# Nanobody variants against stage III sporulation protein AF

The starting design is a nanobody that meets its target, stage III sporulation protein AF from Pasteurellaceae, with all three CDR loops and part of its framework. The structures and binding outcomes here are model predictions, and experiments could show something different.

Target sequence, possibly a single domain: MMLESKKTDFEFKVGELYFGFGLFINLYLNKIYVLIRRPSDLTPVLEELSQFNVINSNDILNWDKRIENGGLYINIQPMELNDFDWELYHSGDEEVNNVFEEIYKNIKDKYGE

Starting binder: QVQLQESGGGLVQPGGSLRLSCAASGFTFSSYRMAWVRQAPGEGREWVSTISANGGRIYYADSVEGRFTIARDNVKNTLYLLMDSLKSDDTAVYYCAREDYENPLLVSLYWGQGTQVTVSS

The predicted pose of the binder on its target:
């Protein structure tokens, strides 16, 4: 999904476009997050969807949906990211980081416009 | 409880070098990604560098790549920033930052107190 930043801050510049490749809905906090590679070091992070204008979201129709934590969380993402070890990714594990780059390339080729 | 204490800032001439240190306590340092962030007078905060928990992956802002080196010592619970070829544009308060997660992907930053770096002739 394509997103336009509403403001300039530490990571994002107003009017610039970013590729979102996951949605994370927290019903307890009433917040929606988008999974995005932050510009600084390209690390995948959740950002509040409210910081962006949604330019295109048609690719969401093909994403997998999972309900977690007794229905308090809804995750909508490409199935390639299911069961991915984010903790090991953030630790700096070389193999897991390389696997992520392969998954991301496939997601970007399939959904990136 | 969580504490990040930066040190090593000071006044230096252009072309000079400094080594910044960040002593970490109150958490398992080796489990966290760490970053350096700086703020120049009258400007927003600028990301400088990030290092993974095990030290195996390192990233730099374009403005400092080739001049700055981030490192960590997970035995001493200390983060470092080696700054070479300093320019007047590097004048800022430098903050050590820990990446906090509630979810593996939901990241916020915990900031230290900062240390002043002034590059002036």
């Amino acid at each position: 999904m394509m997103l336009e930043s509403k403001k300039t801050d530490f990571e994002f510049k107003v009017g610039e476009l970013y590729f979102g490749f996951g949605l994370f809905i927290n019903l307890y906090l009433n917040k929606i997050y988008v999974l995005i590679r932050r510009p600084s070091d390209l690390t995948p992070v959740l950002e509040e969807l409210s910081q962006f204008n949604v330019i295109n979201s048609n690719d969401i129709l093909n994403w997998d949906k999972r309900i977690e934590n007794g229905g308090l969380y809804i995750n909508i993402q490409p199935m390639e990211l299911n069961d991915f070890d984010w903790e090991l990714y953030h630790s700096g594990d070389e193999e897991v980081n390389n696997v992520f780059e392969e998954i991301y390339k496939n997601i970007k080729d399939k959904y990136g416009e | 409880q969580v504490q990040l204490q930066e040190s090593g800032g000071g006044l230096v001439q252009p072309g000079g070098s400094l080594r910044l240190s960040c002593a970490a306590s109150g958490f398992t340092f080796s489990s966290y990604r760490m970053a350096w962030v700086r703020q120049a007078p009258g400007e927003g905060r600028e990301w400088v560098s990030t290092i993974s928990a095990n030290g195996g992956r390192i990233y730099y802002a374009d403005s400092v790549e080739g001049r700055f080196t981030i490192a960590r010592d997970n035995v001493k619970n200390t983060l470092y920033l080696l700054m070479d070829s300093l320019k007047s544009d590097d004048t800022a308060v430098y903050y050590c930052a820990r990446e906090d997660y509630e979810n593996p992907l939901l990241v916020s930053l915990y900031w230290g107190q900062g240390t002043q770096v002034t590059v002036s002739s």

Residues are numbered sequentially along each chain, without an antibody numbering scheme. The binder's CDR1 reaches target D41 and T43, CDR2 lies along target S91 and G92, and CDR3 covers a hydrophobic patch that includes target L35, L46 and W86. The framework rests against target F10. Each variant is made from, and compared with, the best design so far, called the parent sequence.

## 1. A53F

Binder A53, in CDR2, rests against target S91. Would ordering A53F give me a better binder than I have now?

Prediction: No, a worse binder. The variant has no reliable pose. Phenylalanine is probably too bulky for a position this close to the target.

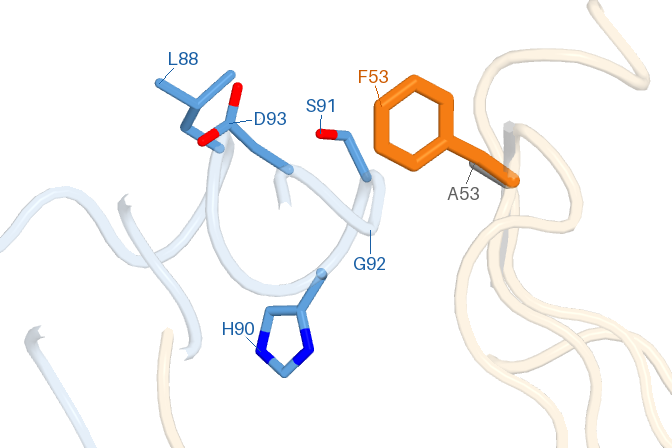
A53F is overlaid on the parent pose near target H90, S91 and G92, with the old side chain gray, the new one orange and target residues blue. Here and below, any dashes link polar atoms that lie close in one sampled model; the description keeps to bonds found in a majority of the models.

## 2. N103W

Binder N103, in CDR3, lies against target F24. Would you expect N103W to loosen this binder's hold on the target?

Prediction: No, the hold is about the same. The variant's placement is uncertain, so there is no telling whether the large ring finds a partner. The parent sequence keeps N103.

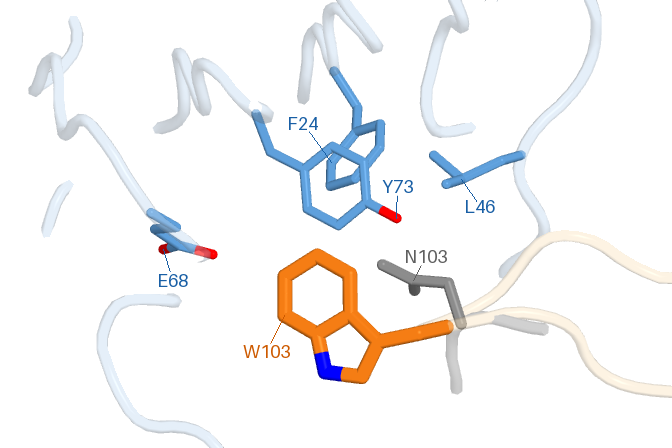
N103W is shown with target F24, L46, E68 and Y73.

## 3. R33Y

Binder R33, in CDR1, forms a salt bridge with target D41, hydrogen-bonds to T43 and touches H90, though it also sits near the positive charge of target R38. Weaker or stronger: the binder with R33Y?

Prediction: Weaker. No dependable pose emerges. Tyrosine cannot form the salt bridge, a loss that likely outweighs any relief from charge repulsion.

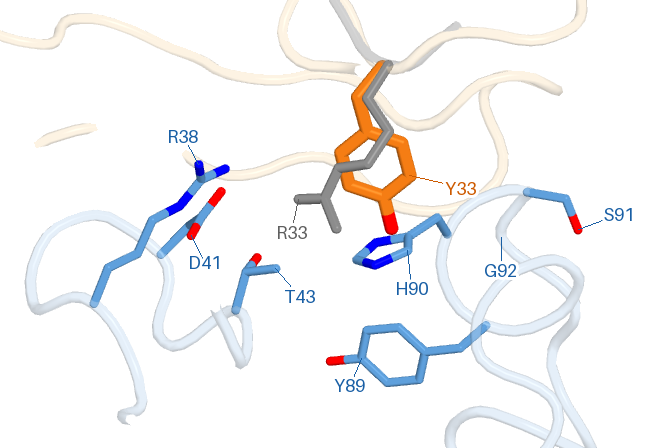
R33Y is overlaid on the parent pose beside target R38, D41 and T43.

## 4. N54Q

Binder N54, in CDR2, hydrogen-bonds to the backbone of target S91 through both its backbone and its side chain, and leans on target G92. Does N54Q compromise binding relative to the parent sequence?

Prediction: Yes, it compromises it. The new contacts are uncertain. Glutamine carries the same amide one carbon farther out, which may overshoot the target backbone.

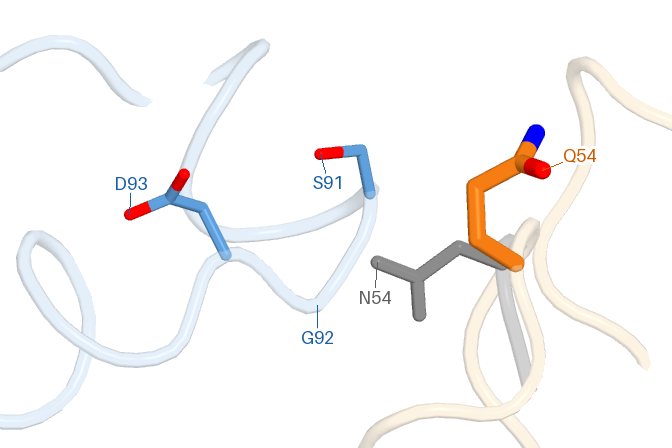
N54Q is shown with target S91, G92 and D93.

## 5. G56H

Binder G56, in CDR2, has no consistent contact with the target. Would ordering G56H give me a better binder?

Prediction: Yes, a better binder, and G56H enters the parent sequence. The histidine only grazes target G92, but binder A53 gains a backbone hydrogen bond with target S91, and binder N54 gains a bond to the backbone of target G92. The benefit may be indirect, arising from how the loop settles.

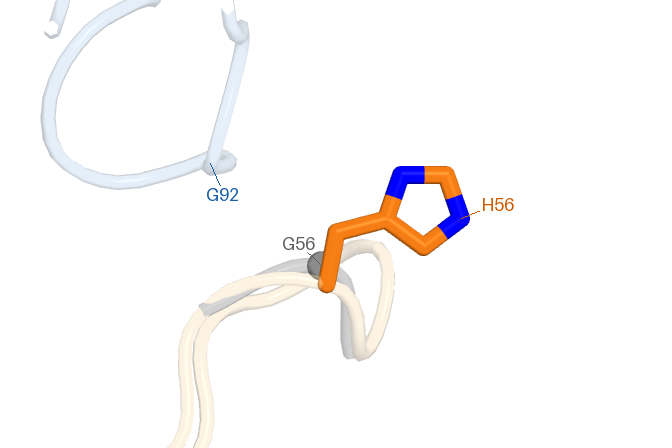
G56H is shown beside target G92.

## 6. R57H

Binder R57, in CDR2, lies across target G92 and N97. Would you expect R57H to loosen the hold?

Prediction: Yes, it loosens greatly. The variant cannot be placed with confidence. Histidine is shorter and mostly uncharged, so it may lack the reach and polar character that this spot favors.

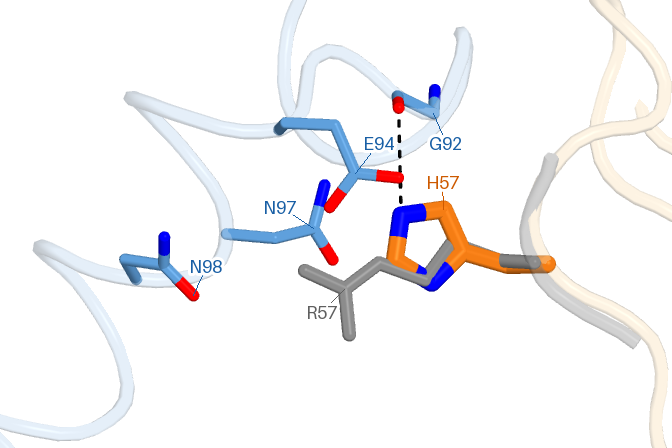
R57H is shown with target G92, E94, N97 and N98.

## 7. S52W

Binder S52, in CDR2, lightly brushes target H90, S91 and G92. Weaker or stronger: the binder with S52W?

Prediction: Much weaker, with no well-defined pose. Light contact need not mean spare room, and tryptophan probably crowds the space between CDR2 and the target.

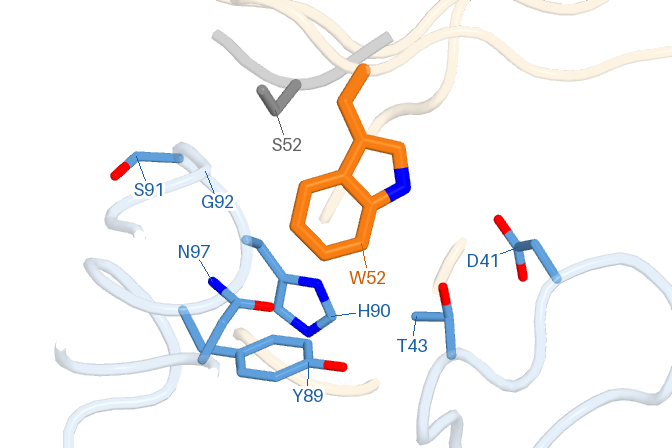
S52W is shown with target residues including H90, S91 and G92.

## 8. R33Y with H56 present

In the parent sequence carrying H56, binder R33 still pairs with target D41 and hydrogen-bonds to T43. Does R33Y compromise binding in this setting?

Prediction: Yes, severely. The pose is again unreliable. The change in CDR2 apparently cannot make up for losing the arginine's interactions.

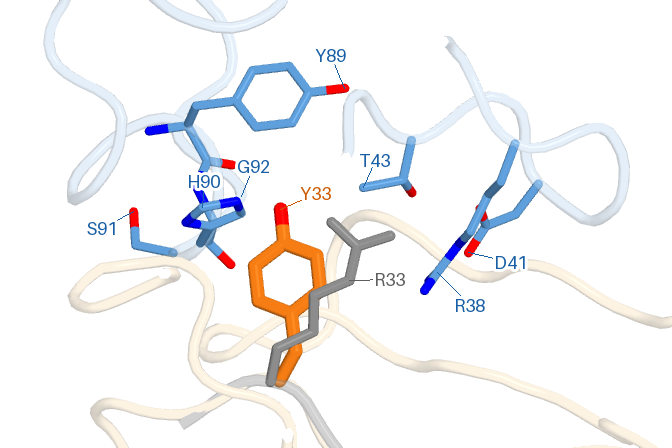
R33Y is overlaid on the parent pose near target R38, D41, T43 and H90.

## 9. R33A

Binder R33 holds target D41 and T43 while sitting close to target R38. Would trimming it with R33A give me a better binder?

Prediction: No, a far worse one, without a trustworthy pose. Since both a small and a large replacement fare badly, the likely cause is the loss of arginine's charge and hydrogen bonding.

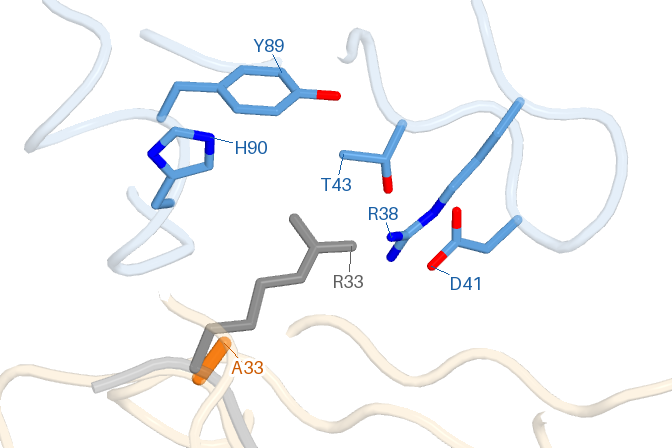
R33A is overlaid on the parent pose near target R38, D41 and T43.

## 10. A53S

Binder A53 now touches target S91 and shares a backbone hydrogen bond with it. Would you expect A53S to loosen the hold?

Prediction: No, it tightens it, and A53S is carried forward. The backbone bond remains, and binder S53 and S52 each gain a hydrogen bond to the backbone of target S91. Serine probably suits the site because it adds a hydroxyl with little bulk.

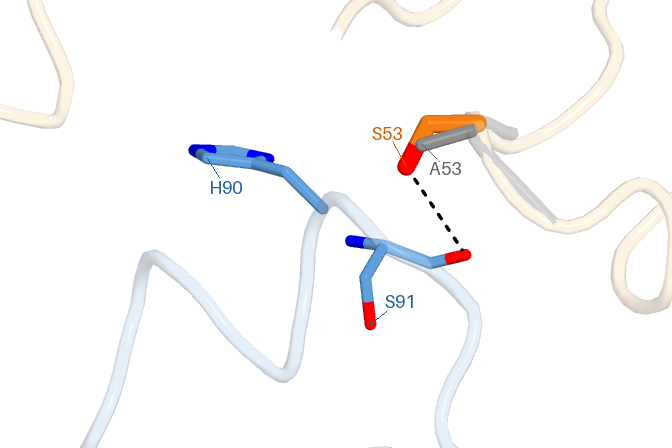
A53S is shown with target H90 and S91.

## 11. R33S and L105V

Binder R33 engages target D41, T43 and H90. Binder L105, in CDR3, nestles among target L35, P44, L46 and W86 and shares a backbone hydrogen bond with L46. Weaker or stronger: the binder with R33S and L105V?

Prediction: Much weaker, and its placement is unresolved. Serine gives up the salt bridge, while valine may be too short for the hydrophobic patch. The earlier edits at position 33 make R33S a suspect, but the two effects cannot be separated.

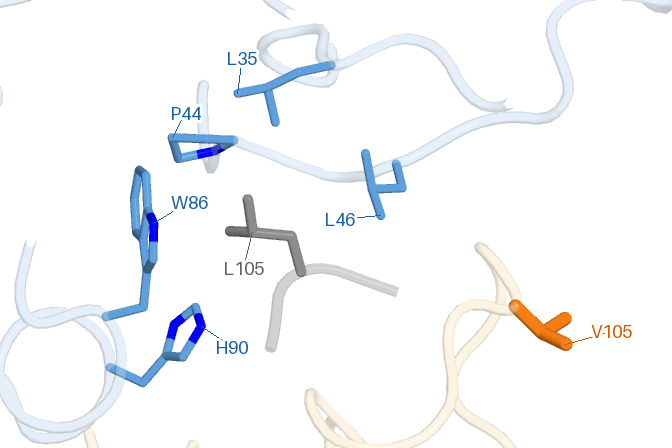
L105V is overlaid on the parent pose among target L35, P44, L46 and W86.

## 12. N54L and N103W

Binder N54 hydrogen-bonds to the backbone of target S91 and touches S91 and G92, while binder N103 now just skims target L46. Do N54L and N103W together compromise binding?

Prediction: Yes, by a large margin. Binder L54 keeps the backbone bond and contact with target S91 but loses the side-chain bond. Binder W103 meets target E68 and Y73, and binder H56 settles against target G92. Elsewhere, binder S53 loses its side-chain bond to target S91, and binder L105 loses contact with target P44. N54L seems the likelier cause, since N103W alone is roughly neutral, though in an earlier parent sequence.

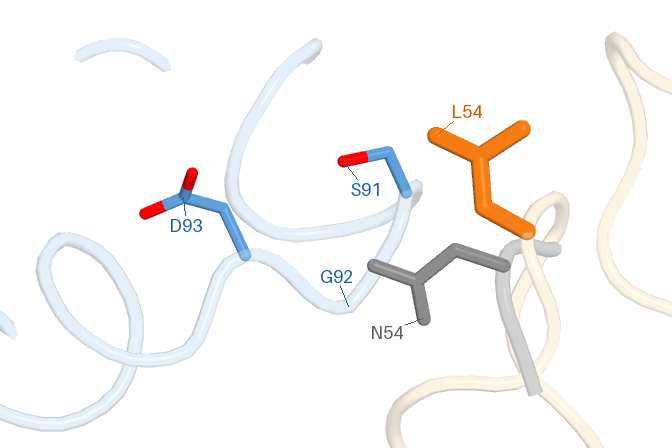
N54L is shown with target S91, G92 and D93.

## 13. L105W

Binder L105 occupies the patch formed by target L35, P44, L46 and W86. Would ordering L105W give me a better binder?

Prediction: No, a far worse binder. No convincing pose is found. Tryptophan is hydrophobic too, but its rigid double ring may not fit where leucine does.

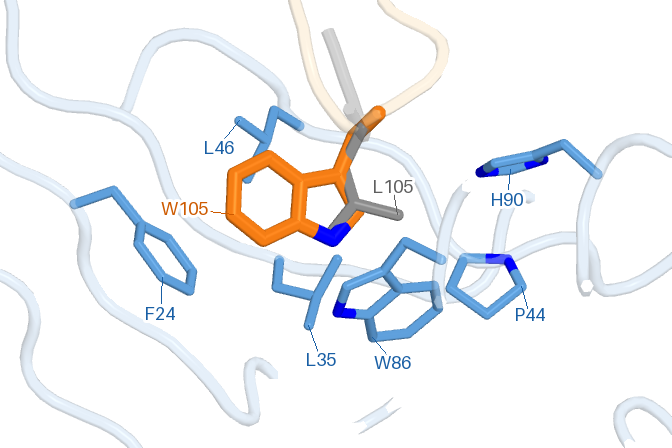
L105W is shown with target F24, L35, P44, L46 and W86.

## 14. L105I

Binder L105 sits in the same patch, with its backbone bonded to target L46. Would you expect L105I, which keeps the side chain's size, to loosen the hold?

Prediction: Yes, it loosens greatly, and the pose is in doubt. Isoleucine branches closer to the backbone than leucine, which suggests that shape matters here as well as hydrophobicity.

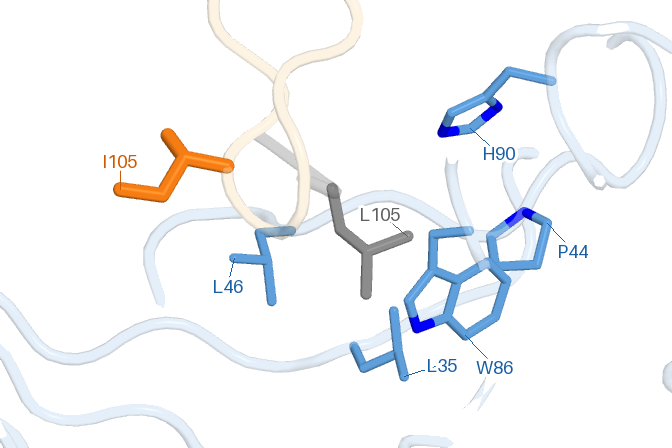
L105I is overlaid on the parent pose among target L35, P44, L46 and W86.

## 15. P104K

Binder P104, in CDR3, rests on target W86, and its backbone hydrogen-bonds to target H90. Weaker or stronger: the binder with P104K?

Prediction: Stronger, and P104K joins the parent sequence. Lysine keeps the bond to target H90 but gives up the W86 contact. Binder E102 now hydrogen-bonds to target N26 and touches target Y33, and binder N103 meets target Y73. In exchange, binder S53 loses its side-chain bond to target S91, and binder L105 loses its contact with target P44 and its backbone bond to L46. Removing proline's constraint may let CDR3 find a better overall fit.

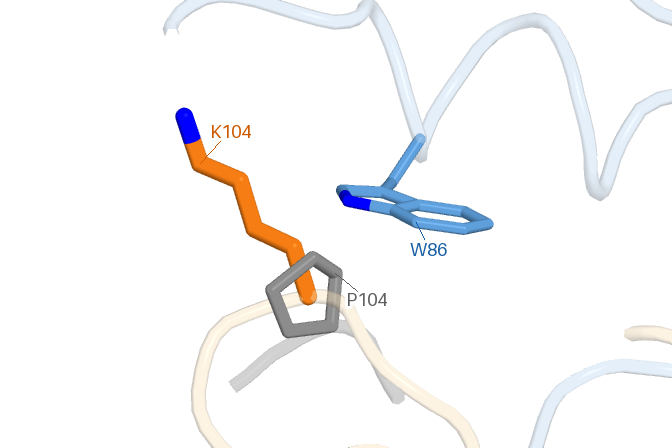
P104K is shown beside target W86.

## 16. S53Y

Binder S53 now shares backbone hydrogen bonds with target H90 and S91, and its hydroxyl bonds to the H90 backbone. Does S53Y compromise binding relative to the parent sequence?

Prediction: Yes, it compromises it. Tyrosine keeps the backbone bonds and lies against both target residues, but the side-chain bond disappears, and binder N54 no longer packs against target S91. The ring's added contact apparently does not repay these losses.

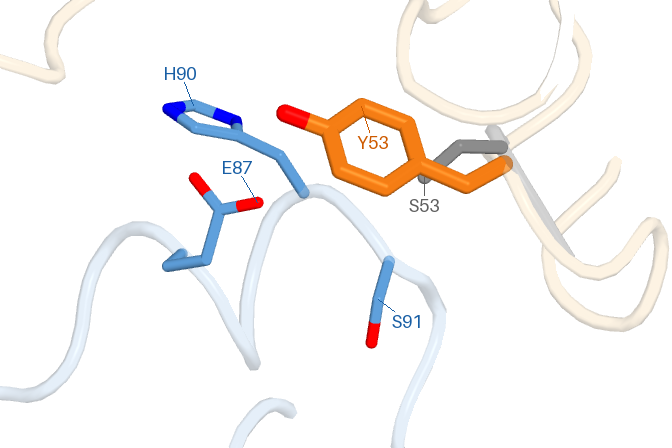
S53Y is shown with target E87, H90 and S91.

## 17. H56G and L106I

Binder H56 makes only glancing contact with target G92. Binder L106, in CDR3, sits against target V45 and H90 and shares a backbone hydrogen bond with L46. Would ordering H56G with L106I give me a better binder?

Prediction: Yes, a better binder, and both edits are kept. Binder I106 has the same partners as the leucine, and the restored G56 grazes target S91 and G92. Binder S53 loses its backbone bond with target S91, and binder N54 loses its contact with target G92. These contacts do not explain the gain, and neither edit can be credited alone.

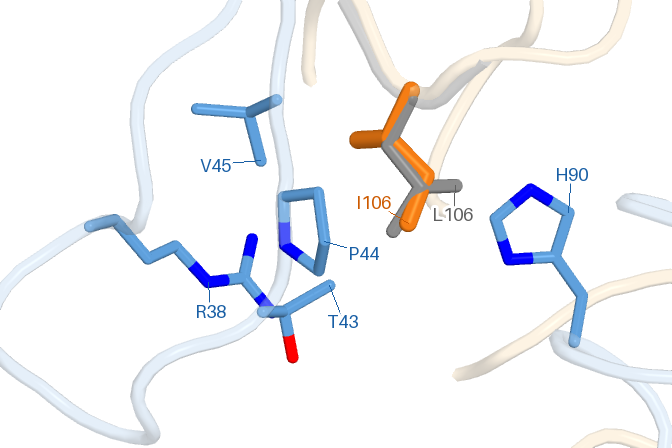
L106I is shown with target T43, P44, V45 and H90.

## 18. S53W

Binder S53 retains a backbone hydrogen bond with target H90. Would you expect S53W to loosen the hold?

Prediction: Yes, it loosens greatly. The variant has no settled pose. As with phenylalanine and tyrosine here, a large ring probably disturbs the close approach of CDR2.

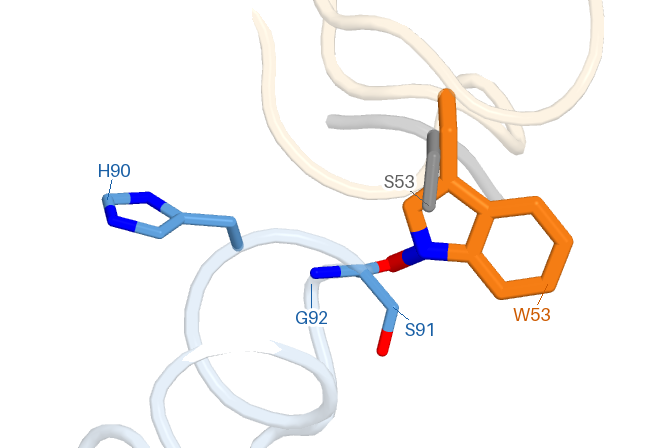
S53W is shown with target H90, S91 and G92.

## The final design

The best design is variant 17, which is predicted to bind far better than the start and has a confidently modelled interface. It differs from the start by A53S, P104K and L106I, with position 56 back at glycine.

Final binder: QVQLQESGGGLVQPGGSLRLSCAASGFTFSSYRMAWVRQAPGEGREWVSTISSNGGRIYYADSVEGRFTIARDNVKNTLYLLMDSLKSDDTAVYYCAREDYENKLIVSLYWGQGTQVTVSS

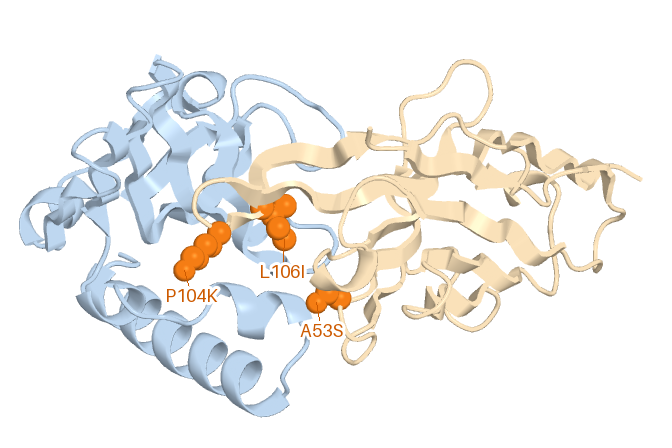
The final complex is shown with the target pale blue, the binder pale orange and the side chains that differ from the start as orange spheres.

## What this target wants from a binder

The predictions favor arginine at binder position 33, pairing with target D41 and hydrogen-bonding to T43. They also favor leucine at binder position 105, which in the final design lies among target F24, L35, L46 and W86. Every variant that replaces either residue is predicted to bind worse, even the one with isoleucine at 105.

Along target H90 to G92, the predictions favor compact polar side chains on the binder: serine at 52 and 53 and asparagine at 54, with the longer arginine at 57 reaching target N97. They argue against tryptophan at 52, aromatic rings at 53, a longer amide at 54 and histidine at 57. Binder position 56 makes little contact, and both glycine and histidine appear in improved variants.

In CDR3, lysine is favored over proline at 104, possibly because it lets neighboring residues engage the target. Isoleucine fits at 106, though its own contribution is unknown. The salt bridge from binder E99 to target R38 and the packing of binder V37, R45 and W47 around target F10 appear in both the starting and final models, but no variant tests them. Above all, the predictions caution against adding bulk where the binder already fits closely.